Biochemist: Which surface does this antibody Fv cover on Synpcc7942_0464, the nucleoid-associated protein from Synechococcus elongatus?

Structural biologist: A patch of helices, strands and loops, rich in charged side chains with some hydrophobic ones between them. Every structure and binding change here is a computational prediction, unconfirmed by measurement.

Biochemist: Here is the target: MAGKGFGFSLGKMKELADAFKKAQQVQEGAKQVQEDLNNMEIEGQAQGGLVKVWVSGNQEPLRAEIAPEALNEGAEVLSELVAAAMKDAYQKSTAAMKEKMEALTAGLGIPGL

And the starting binder: VH: QVQLVQSGAEVKKPGSSVKVSCKASGGTRPVGYISWVRQAPGQGLEWMGWINIGLGKANYAQKFQGRVIITADESSNTAYMELNSLKSEDTAVYYCAKIRVFYEPGDVDGLFYTLDIWGQGTMVTVSS VL: DIVLTQTPLSLPVSLGDQASISCRSSQSLVASSGNNYLHWYLQKPGQSPKLLIYKASNRESGVPDRFSGSGSGTDFTLKISRVEAEDLGVYFCSQTLQGNPVTFGAGTKLELK

Backbone model:
């Protein structure tokens, strides 16, 4: 068992140590991305800013602003503007996660993740 | 709404250290990033560094590297700034401020932010 | 470090006047997105700074519409259409395009004639 066991043990231990370190880097990077997303304020809007909605990078609702001009549109149109602003904020928050994750994996040399 | 409440004023001798606390409260969400900025009497504002409270990871201005230690206690939602080897020119009001992080497509290389909520300030006087 | 030069350093006004404050950056503050990472703060006497304008032209929630920010690249302006007593204090510009160090202008003191 000496030659196989010794060679396996030596080379395999280095491979395992390298894999563990890379796994730690991914885990730490993912925590950083999550914290960055939690602290973002992402603006979605409708009709050039008549309605604006803010969410975090993890899509937690933060606040909304309705321009006085939007109040003249009536409840149905205003509701549509709110939904459009929310959709815009949601899409931007989703893009933020994707862009941050892509940057993380690129820095670690994991293409196509 | 989030409020930042800082520890009280301190009088220190040259060569000593000071540690200022900044407790975040009153919000519906944990505060993630706290920045430290000082203002000498009659002077402008000087950035010192920031910390992410949840991660305990700090970033420092080069001017203060080696003299400032920024730490956090996640369980109490409190950040700390310790400045060592005090000199008379360190006499200032020390502010903590909450970081608001921006996301704009393409602006992913670094932390893009502004300081949206400030503590009341802590006067630190260094005299012999 | 990015140097911000504010002019004037002192701006005496009468209540109701228009006021204009300039901030010039030693290098462009435009990021790849086209956004300008230049912000304006007001420090009233005896108080901590408060955010007025972020990313050159966006008013913080609760800031009156008599405040407006404009400019791009290296030249930025804060305007107050009709100065009120509560507007007196020191105005700082700040840049966060480079986050280490974050830098501030020297301030413009808005004061009564």
């Amino acid at each position: 068992m000496a030659g196989k066991g010794f060679g396996f043990s030596l080379g395999k231990m280095k491979e395992l140590a390298d894999a563990f370190k890379k796994a730690q880097q991914v885990q730490e990077g993912a925590k950083q991305v999550q914290e960055d997303l939690n602290n973002m304020e992402i603006e979605g809007q409708a009709q050039g800013g008549l309605v604006k909605v803010w969410v975090s990078g993890n899509q937690e609702p933060l606040r909304a602003e309705i321009a006085p001009e939007a109040l003249n549109e009536g409840a149905e149109v205003l509701s549509e503007l709110v939904a459009a602003a929310m959709k815009d904020a949601y899409q931007k928050s989703t893009a933020a996660m994707k862009e941050k994750m892509e940057a993380l994996t690129a820095g670690l040399g994991i293409p196509g993740l | 709404q989030v409020q930042l409440v800082q520890s009280g004023a301190e009088v220190k001798k040259p060569g000593s250290s000071v540690k200022v606390s900044c407790k975040a409260s009153g919000g519906t969400r944990p505060v993630g990033y706290i920045s430290w900025v000082r203002q000498a009497p009659g002077q402008g504002l000087e950035w010192m560094g920031w910390i992410n409270i949840g991660l305990g990871k700090a970033n420092y201005a080069q001017k203060f590297q080696g003299r400032v230690i920024i730490t956090a206690d996640e369980s109490s939602n409190t950040a700390y700034m310790e400045l060592n080897s005090l000199k008379s020119e360190d006499t200032a009001v020390y502010y903590c401020a909450k970081i608001r992080v921006f996301y704009e497509p393409g602006d992913v290389d670094g932390l893009f932010y502004t300081l949206d909520i400030w503590g009341q300030g802590t006067m630190v006087t260094v005299s012999s | 470090d990015i140097v911000l030069t504010q002019t004037p350093l002192s701006l005496p006004v009468s209540l109701g006047d228009q006021a204009s404050i300039s901030c010039r950056s030693s290098q462009s503050l435009v990021a790849s997105s086209g956004n300008n990472y230049l912000h304006w703060y007001l420090q009233k006497p005896g108080q901590s700074p408060k955010l007025l304008i972020y990313k050159a032209s966006n008013r913080e929630s609760g800031v009156p519409d008599r405040f407006s920010g404009s400019g791009s690249g290296t030249d930025f302006t804060l305007k107050i259409s009709r100065v009120e007593a509560e507007d007196l204090g020191v105005y700082f510009c700040s840049q966060t395009l480079q986050g280490n160090p974050v830098t501030f202008g020297a301030g413009t003191k808005l004061e009564l004639k």

Numbering is sequential along each chain. H: and L: mark the binder's heavy and light chains, and unprefixed residues are the target's. Does H:Y33F/H:V101P compromise binding relative to the start?

Structural biologist: Yes, severely, by prediction, leaving no reliable pose. H:Y33 hydrogen-bonds to Q32 and D36 through a hydroxyl that phenylalanine lacks. H:V101, in CDR-H3, pairs its backbone with N39 and E41, and proline has no amide hydrogen to donate. Either loss could matter.

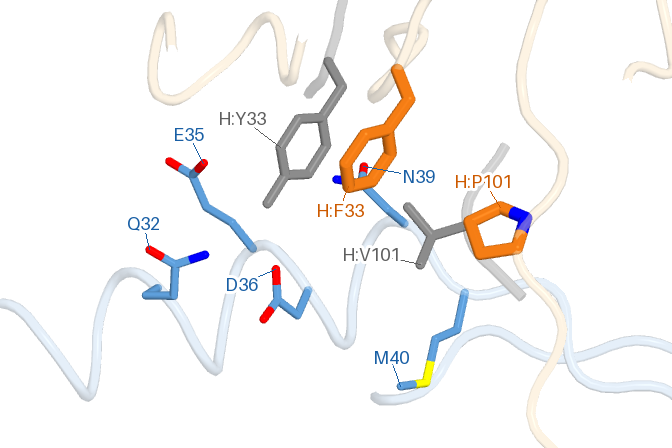
H:V101P and H:Y33F near Q32, D36, N39 and M40, with old side chains gray, new ones orange and target residues blue. Each close-up shows one of several predicted models, with close polar atoms joined by dashes; only those that persist from model to model count as bonds in the text.

Biochemist: What is the net effect of H:V101R/H:F102L?

Structural biologist: Essentially none is predicted. Arginine gains a salt bridge to D36 and keeps the backbone pairing with E41, while position 102 stays marginal. But the arginine lies near the like-charged K100, and hydrogen bonds from H:G32 and H:Y33 disappear, so gains and losses may cancel. The start remains the current lead.

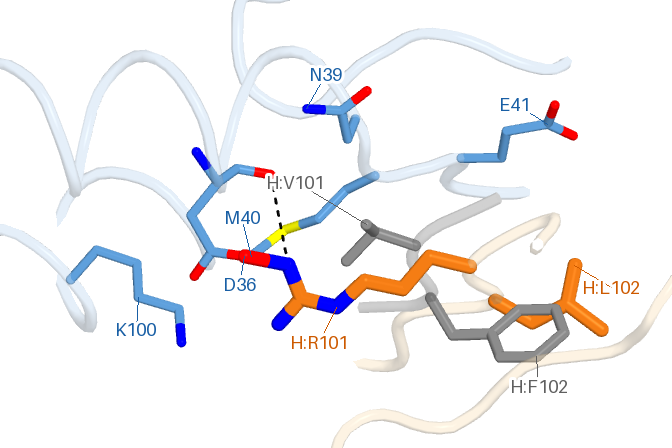
H:V101R and H:F102L beside D36, N39, M40, E41 and K100.

Biochemist: Good or bad for binding: H:V101R/H:F102L/H:D107S/H:L111M?

Structural biologist: Good, as modelled, and this becomes the current lead. H:R101 again bridges to D36, H:L102 rests against E41, and H:M111 reaches M40, where leucine only grazed D36. H:Y103 gains backbone pairing with E41, although H:R100 loses its salt bridge there. The two added substitutions make the difference from the previous mutant. Flexible methionine is the tempting explanation, since position 107 makes no lasting contact, but their shares are unresolved.

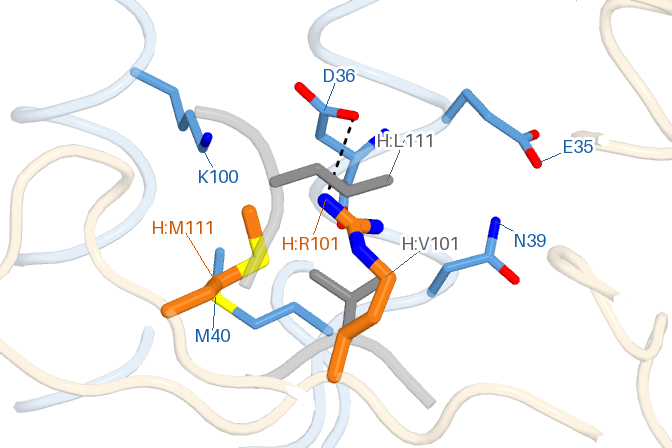
H:V101R and H:L111M with E35, D36, N39, M40 and K100.

Biochemist: True or false: the H:R101S/H:Y103A mutant binds less tightly than the current lead.

Structural biologist: True, it is predicted to bind far less tightly, with no dependable pose. Serine cannot replace the salt bridge to D36. Alanine removes a ring that lies against M40, I42, K92 and A96, along with the hydroxyl that bonds to E99. Two likely anchors go at once.

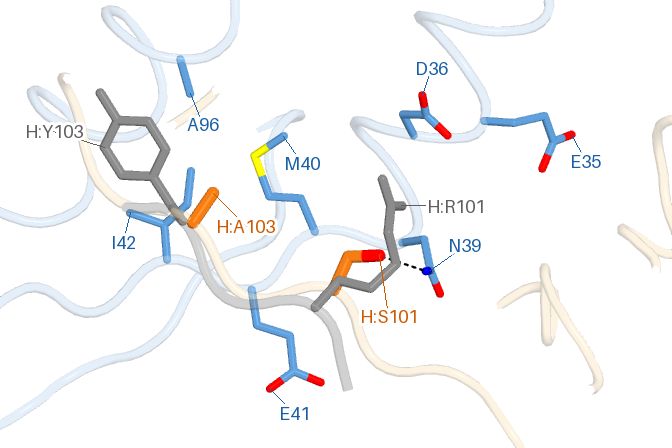
H:Y103A and H:R101S among D36, M40, E41, I42 and A96.

Biochemist: True or false: H:V31T/H:Y33H/H:Y103H/H:D109H would boost affinity.

Structural biologist: False; predicted affinity falls sharply, and the complex is uncertain. Histidine at 103 is shorter and more polar than tyrosine, so it may struggle to cover M40 and I42 while reaching E99. However, the other substitutions alter residues touching N39 and K100, so the blame cannot be assigned.

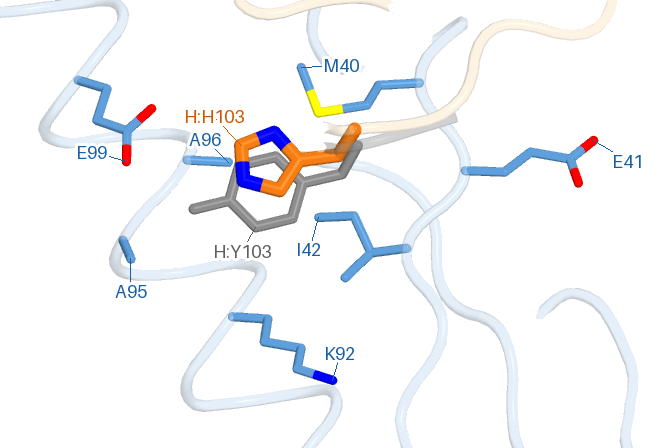
H:Y103H laid onto the earlier design's pose, near M40, I42, K92, A96 and E99.

Biochemist: How would H:G54P/H:R100F/H:Y103N/L:S61A change engagement with the target?

Structural biologist: It weakens greatly in the model, and no convincing pose emerges. Asparagine cannot supply the broad packing face of H:Y103. Phenylalanine removes the positive charge beside E41, alanine removes the hydroxyl that L:S61 offers E65, and proline restricts CDR-H2 near E35. Any of these could contribute.

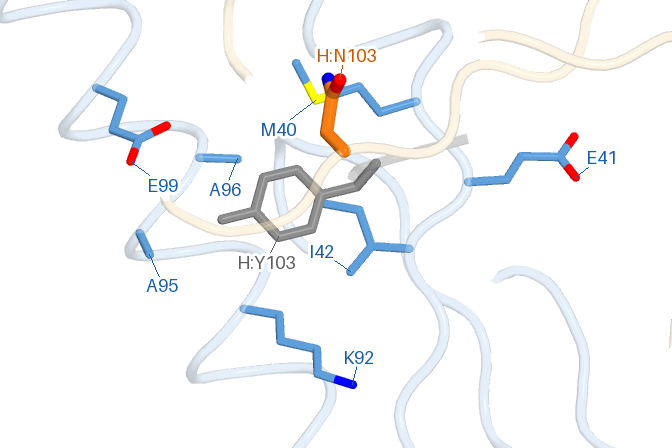
H:Y103N with M40, E41, I42, K92, A96 and E99.

Biochemist: Does H:R101V/H:L102R compromise binding relative to the current lead?

Structural biologist: Yes, heavily, according to the prediction, with no trustworthy placement. Valine serves at 101 in the starting binder, but restoring it here sacrifices the D36 salt bridge. Arginine one position along evidently does not compensate, despite the nearby E41, and may itself be disruptive.

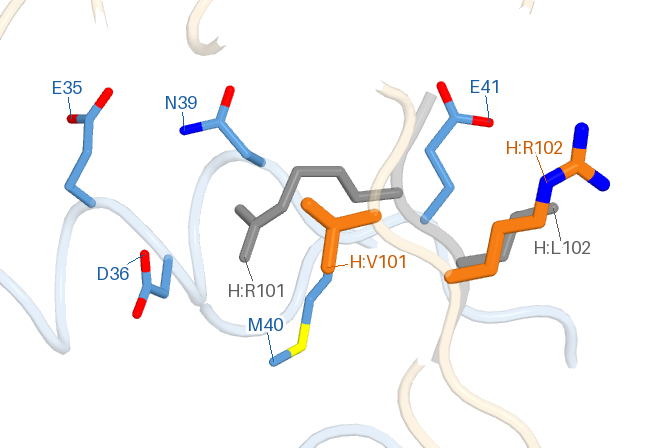
H:R101V and H:L102R near E35, D36, N39, M40 and E41.

Biochemist: What is the net effect of H:L55I/H:P105N?

Structural biologist: A computed net loss. Isoleucine touches Q32 as well as E35, and position 105 stays peripheral, but the pose shifts. H:N52 loses its hydrogen bond to E35 and H:Y103 leaves K92, which new contacts from H:G106 and H:V108 apparently cannot offset. Either branching nearer the backbone at 55 or losing proline's rigidity might cause the shift.

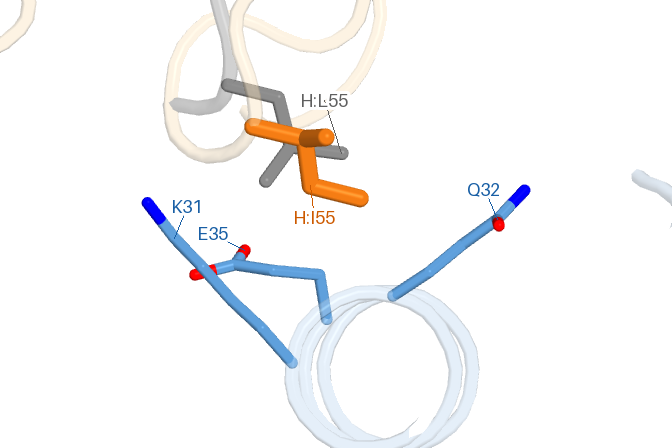
H:L55I beside K31, Q32 and E35.

Biochemist: Good or bad for binding: H:N52F/H:R101K?

Structural biologist: Very bad, in the prediction, which finds no reliable pose. Phenylalanine puts a bulky nonpolar ring where H:N52 hydrogen-bonds to E35. Lysine keeps the charge at 101 but lacks arginine's reach and forked hydrogen-bonding tip. This pair cannot tell us whether lysine alone would do.

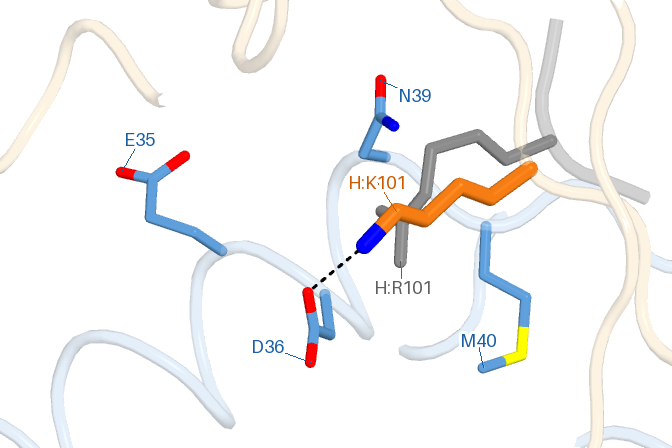
H:R101K with E35, D36, N39 and M40.

Biochemist: True or false: the H:Y33T/H:R100E mutant binds less tightly than the current lead.

Structural biologist: True, much less tightly as modelled, and its placement is unresolved. H:R100 sits near the like-charged R63, so reversing its charge might seem helpful. But it also lies against E41, which would probably repel glutamate. Threonine may additionally give up the contact between H:Y33 and N39.

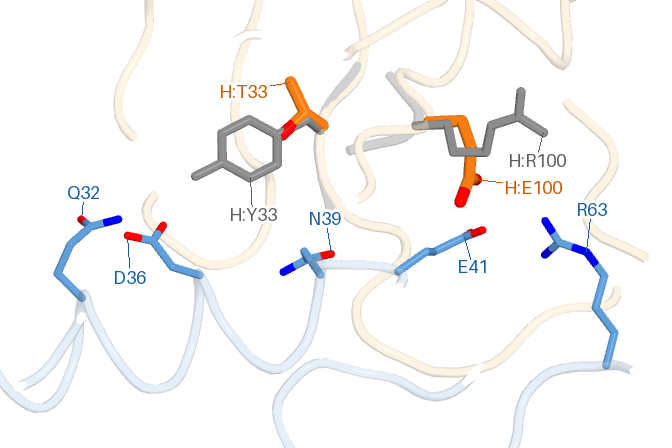
H:Y33T and H:R100E laid onto the earlier design's pose, near Q32, D36, N39, E41 and R63.

Biochemist: True or false: H:V31D/H:Y33N/H:R101Y/H:Y103S would boost affinity.

Structural biologist: False; expected affinity drops steeply, without a credible pose. Tyrosine at 101 cannot form a salt bridge with D36, and serine at 103 is probably too short to cover M40 and I42. The other substitutions bring small polar groups near N39, one an acid on an already acidic face.

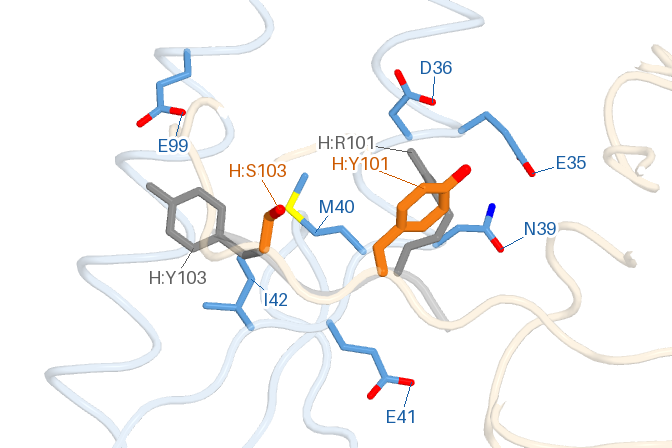
H:Y103S and H:R101Y laid onto the earlier design's pose, with D36, M40, E41, I42 and E99.

Biochemist: How would H:Y33V/H:R100I/H:M111L/L:S61Y change engagement?

Structural biologist: The model weakens it drastically and settles on no pose. Isoleucine removes the charge beside E41, and tyrosine may crowd E65 where serine makes a hydrogen bond. Packing on N39 from position 33 and on M40 from 111 could also suffer. The individual effects cannot be separated.

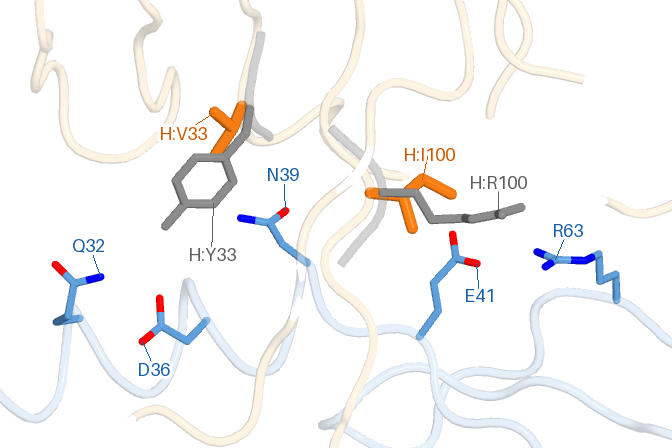
H:R100I and H:Y33V near Q32, D36, N39, E41 and R63.

Biochemist: Does H:V108P/L:G99N compromise binding?

Structural biologist: No, it is a predicted improvement and becomes the current lead. The contacts do not explain it: neither position touches the target consistently, before or after, and the backbone hydrogen bond from H:D109 to K100 drops out. Adding proline and replacing glycine might steady the loops, but that is conjecture.

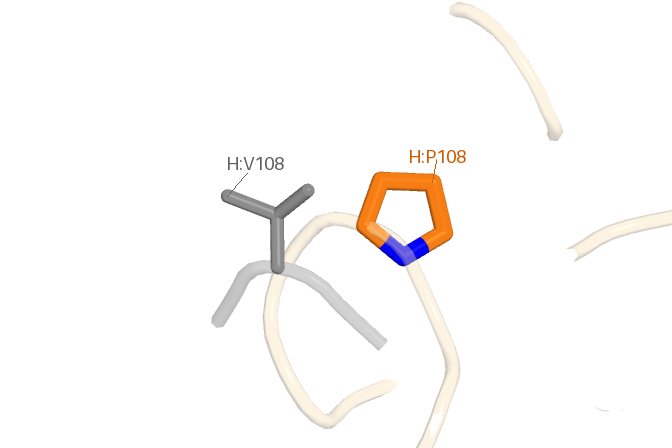
H:V108P, with no target residue close enough to be drawn.

Biochemist: What is the net effect of H:Y33L/H:F112M?

Structural biologist: A computed net gain, making this the current lead. Leucine gives up the tyrosine's contacts with D36 and N39, and position 112 stays off the target. Meanwhile H:R101 adds a salt bridge to E35 and packs against N39, and H:L102 moves from E41 to W54, a more natural partner for leucine. Removing one or both rings may let CDR-H3 settle better.

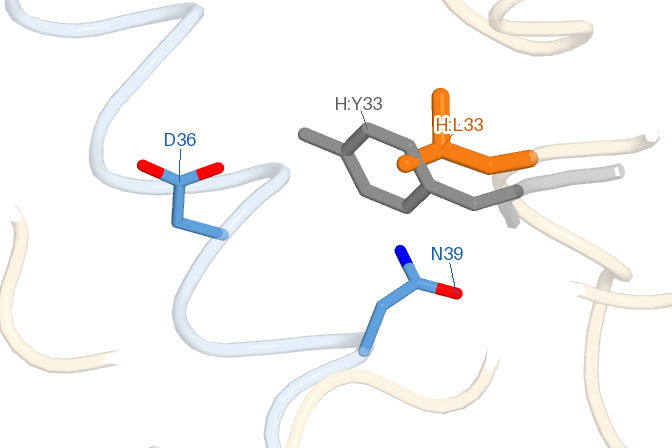
H:Y33L beside D36 and N39.

Biochemist: Good or bad for binding: H:D109S/H:M111L?

Structural biologist: Bad, by prediction. The backbone bond from H:D109 to K100, present again in the current lead, survives with serine, although a negative charge near that lysine is gone. Leucine keeps M40 but loses methionine's contact with D36, and H:L102 comes off W54. Poorer packing, lost charge attraction or both could be responsible.

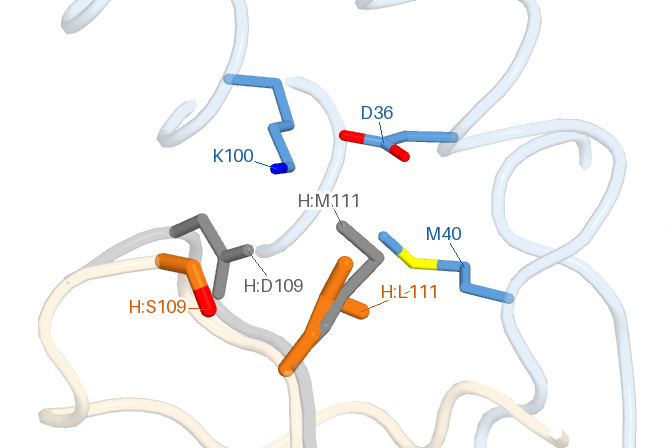
H:M111L and H:D109S with D36, M40 and K100.

Biochemist: So which design is best overall?

Structural biologist: The current lead, carrying H:Y33L/H:V101R/H:F102L/H:D107S/H:V108P/H:L111M/H:F112M/L:G99N. It is predicted to bind far better than the start, with a confidently modelled interface.

Its sequence is: VH: QVQLVQSGAEVKKPGSSVKVSCKASGGTRPVGLISWVRQAPGQGLEWMGWINIGLGKANYAQKFQGRVIITADESSNTAYMELNSLKSEDTAVYYCAKIRRLYEPGSPDGMMYTLDIWGQGTMVTVSS VL: DIVLTQTPLSLPVSLGDQASISCRSSQSLVASSGNNYLHWYLQKPGQSPKLLIYKASNRESGVPDRFSGSGSGTDFTLKISRVEAEDLGVYFCSQTLQNNPVTFGAGTKLELK

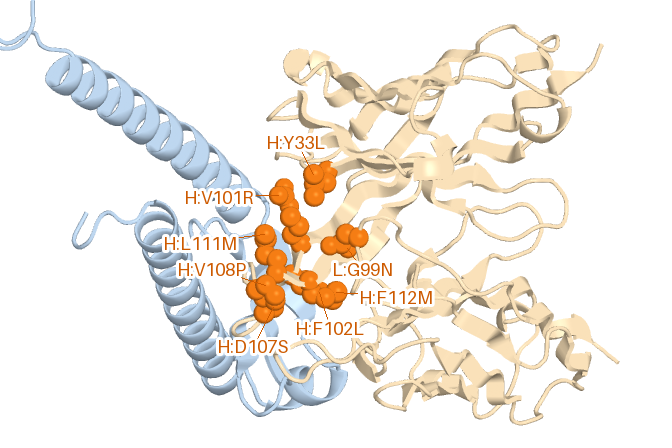
The whole final complex, with the target pale blue, the binder pale orange and side chains that differ from the start as orange spheres.

Biochemist: What does this target want from a binder?

Structural biologist: The predictions favor a CDR-H3 that pairs its backbone with E41 at positions 101 and 103. They favor arginine at 101 for E35 and D36, leucine at 102 for W54, and methionine at 111 for D36 and M40. Tyrosine at 103 covers M40, I42, K92 and A96 while bonding to E99. Around that core, H:R100 lies against E41, H:N52 and H:L55 hold the helix around E35, and H:R29 forms a salt bridge with E60. Position 33 needs no direct contact.

They disfavor proline at 101, smaller residues at 103, a bulky ring at 52, and removing the positive charge at 100 or, once installed, at 101. Every mutant combines substitutions, so these are patterns across designs, and no single substitution is established as the cause.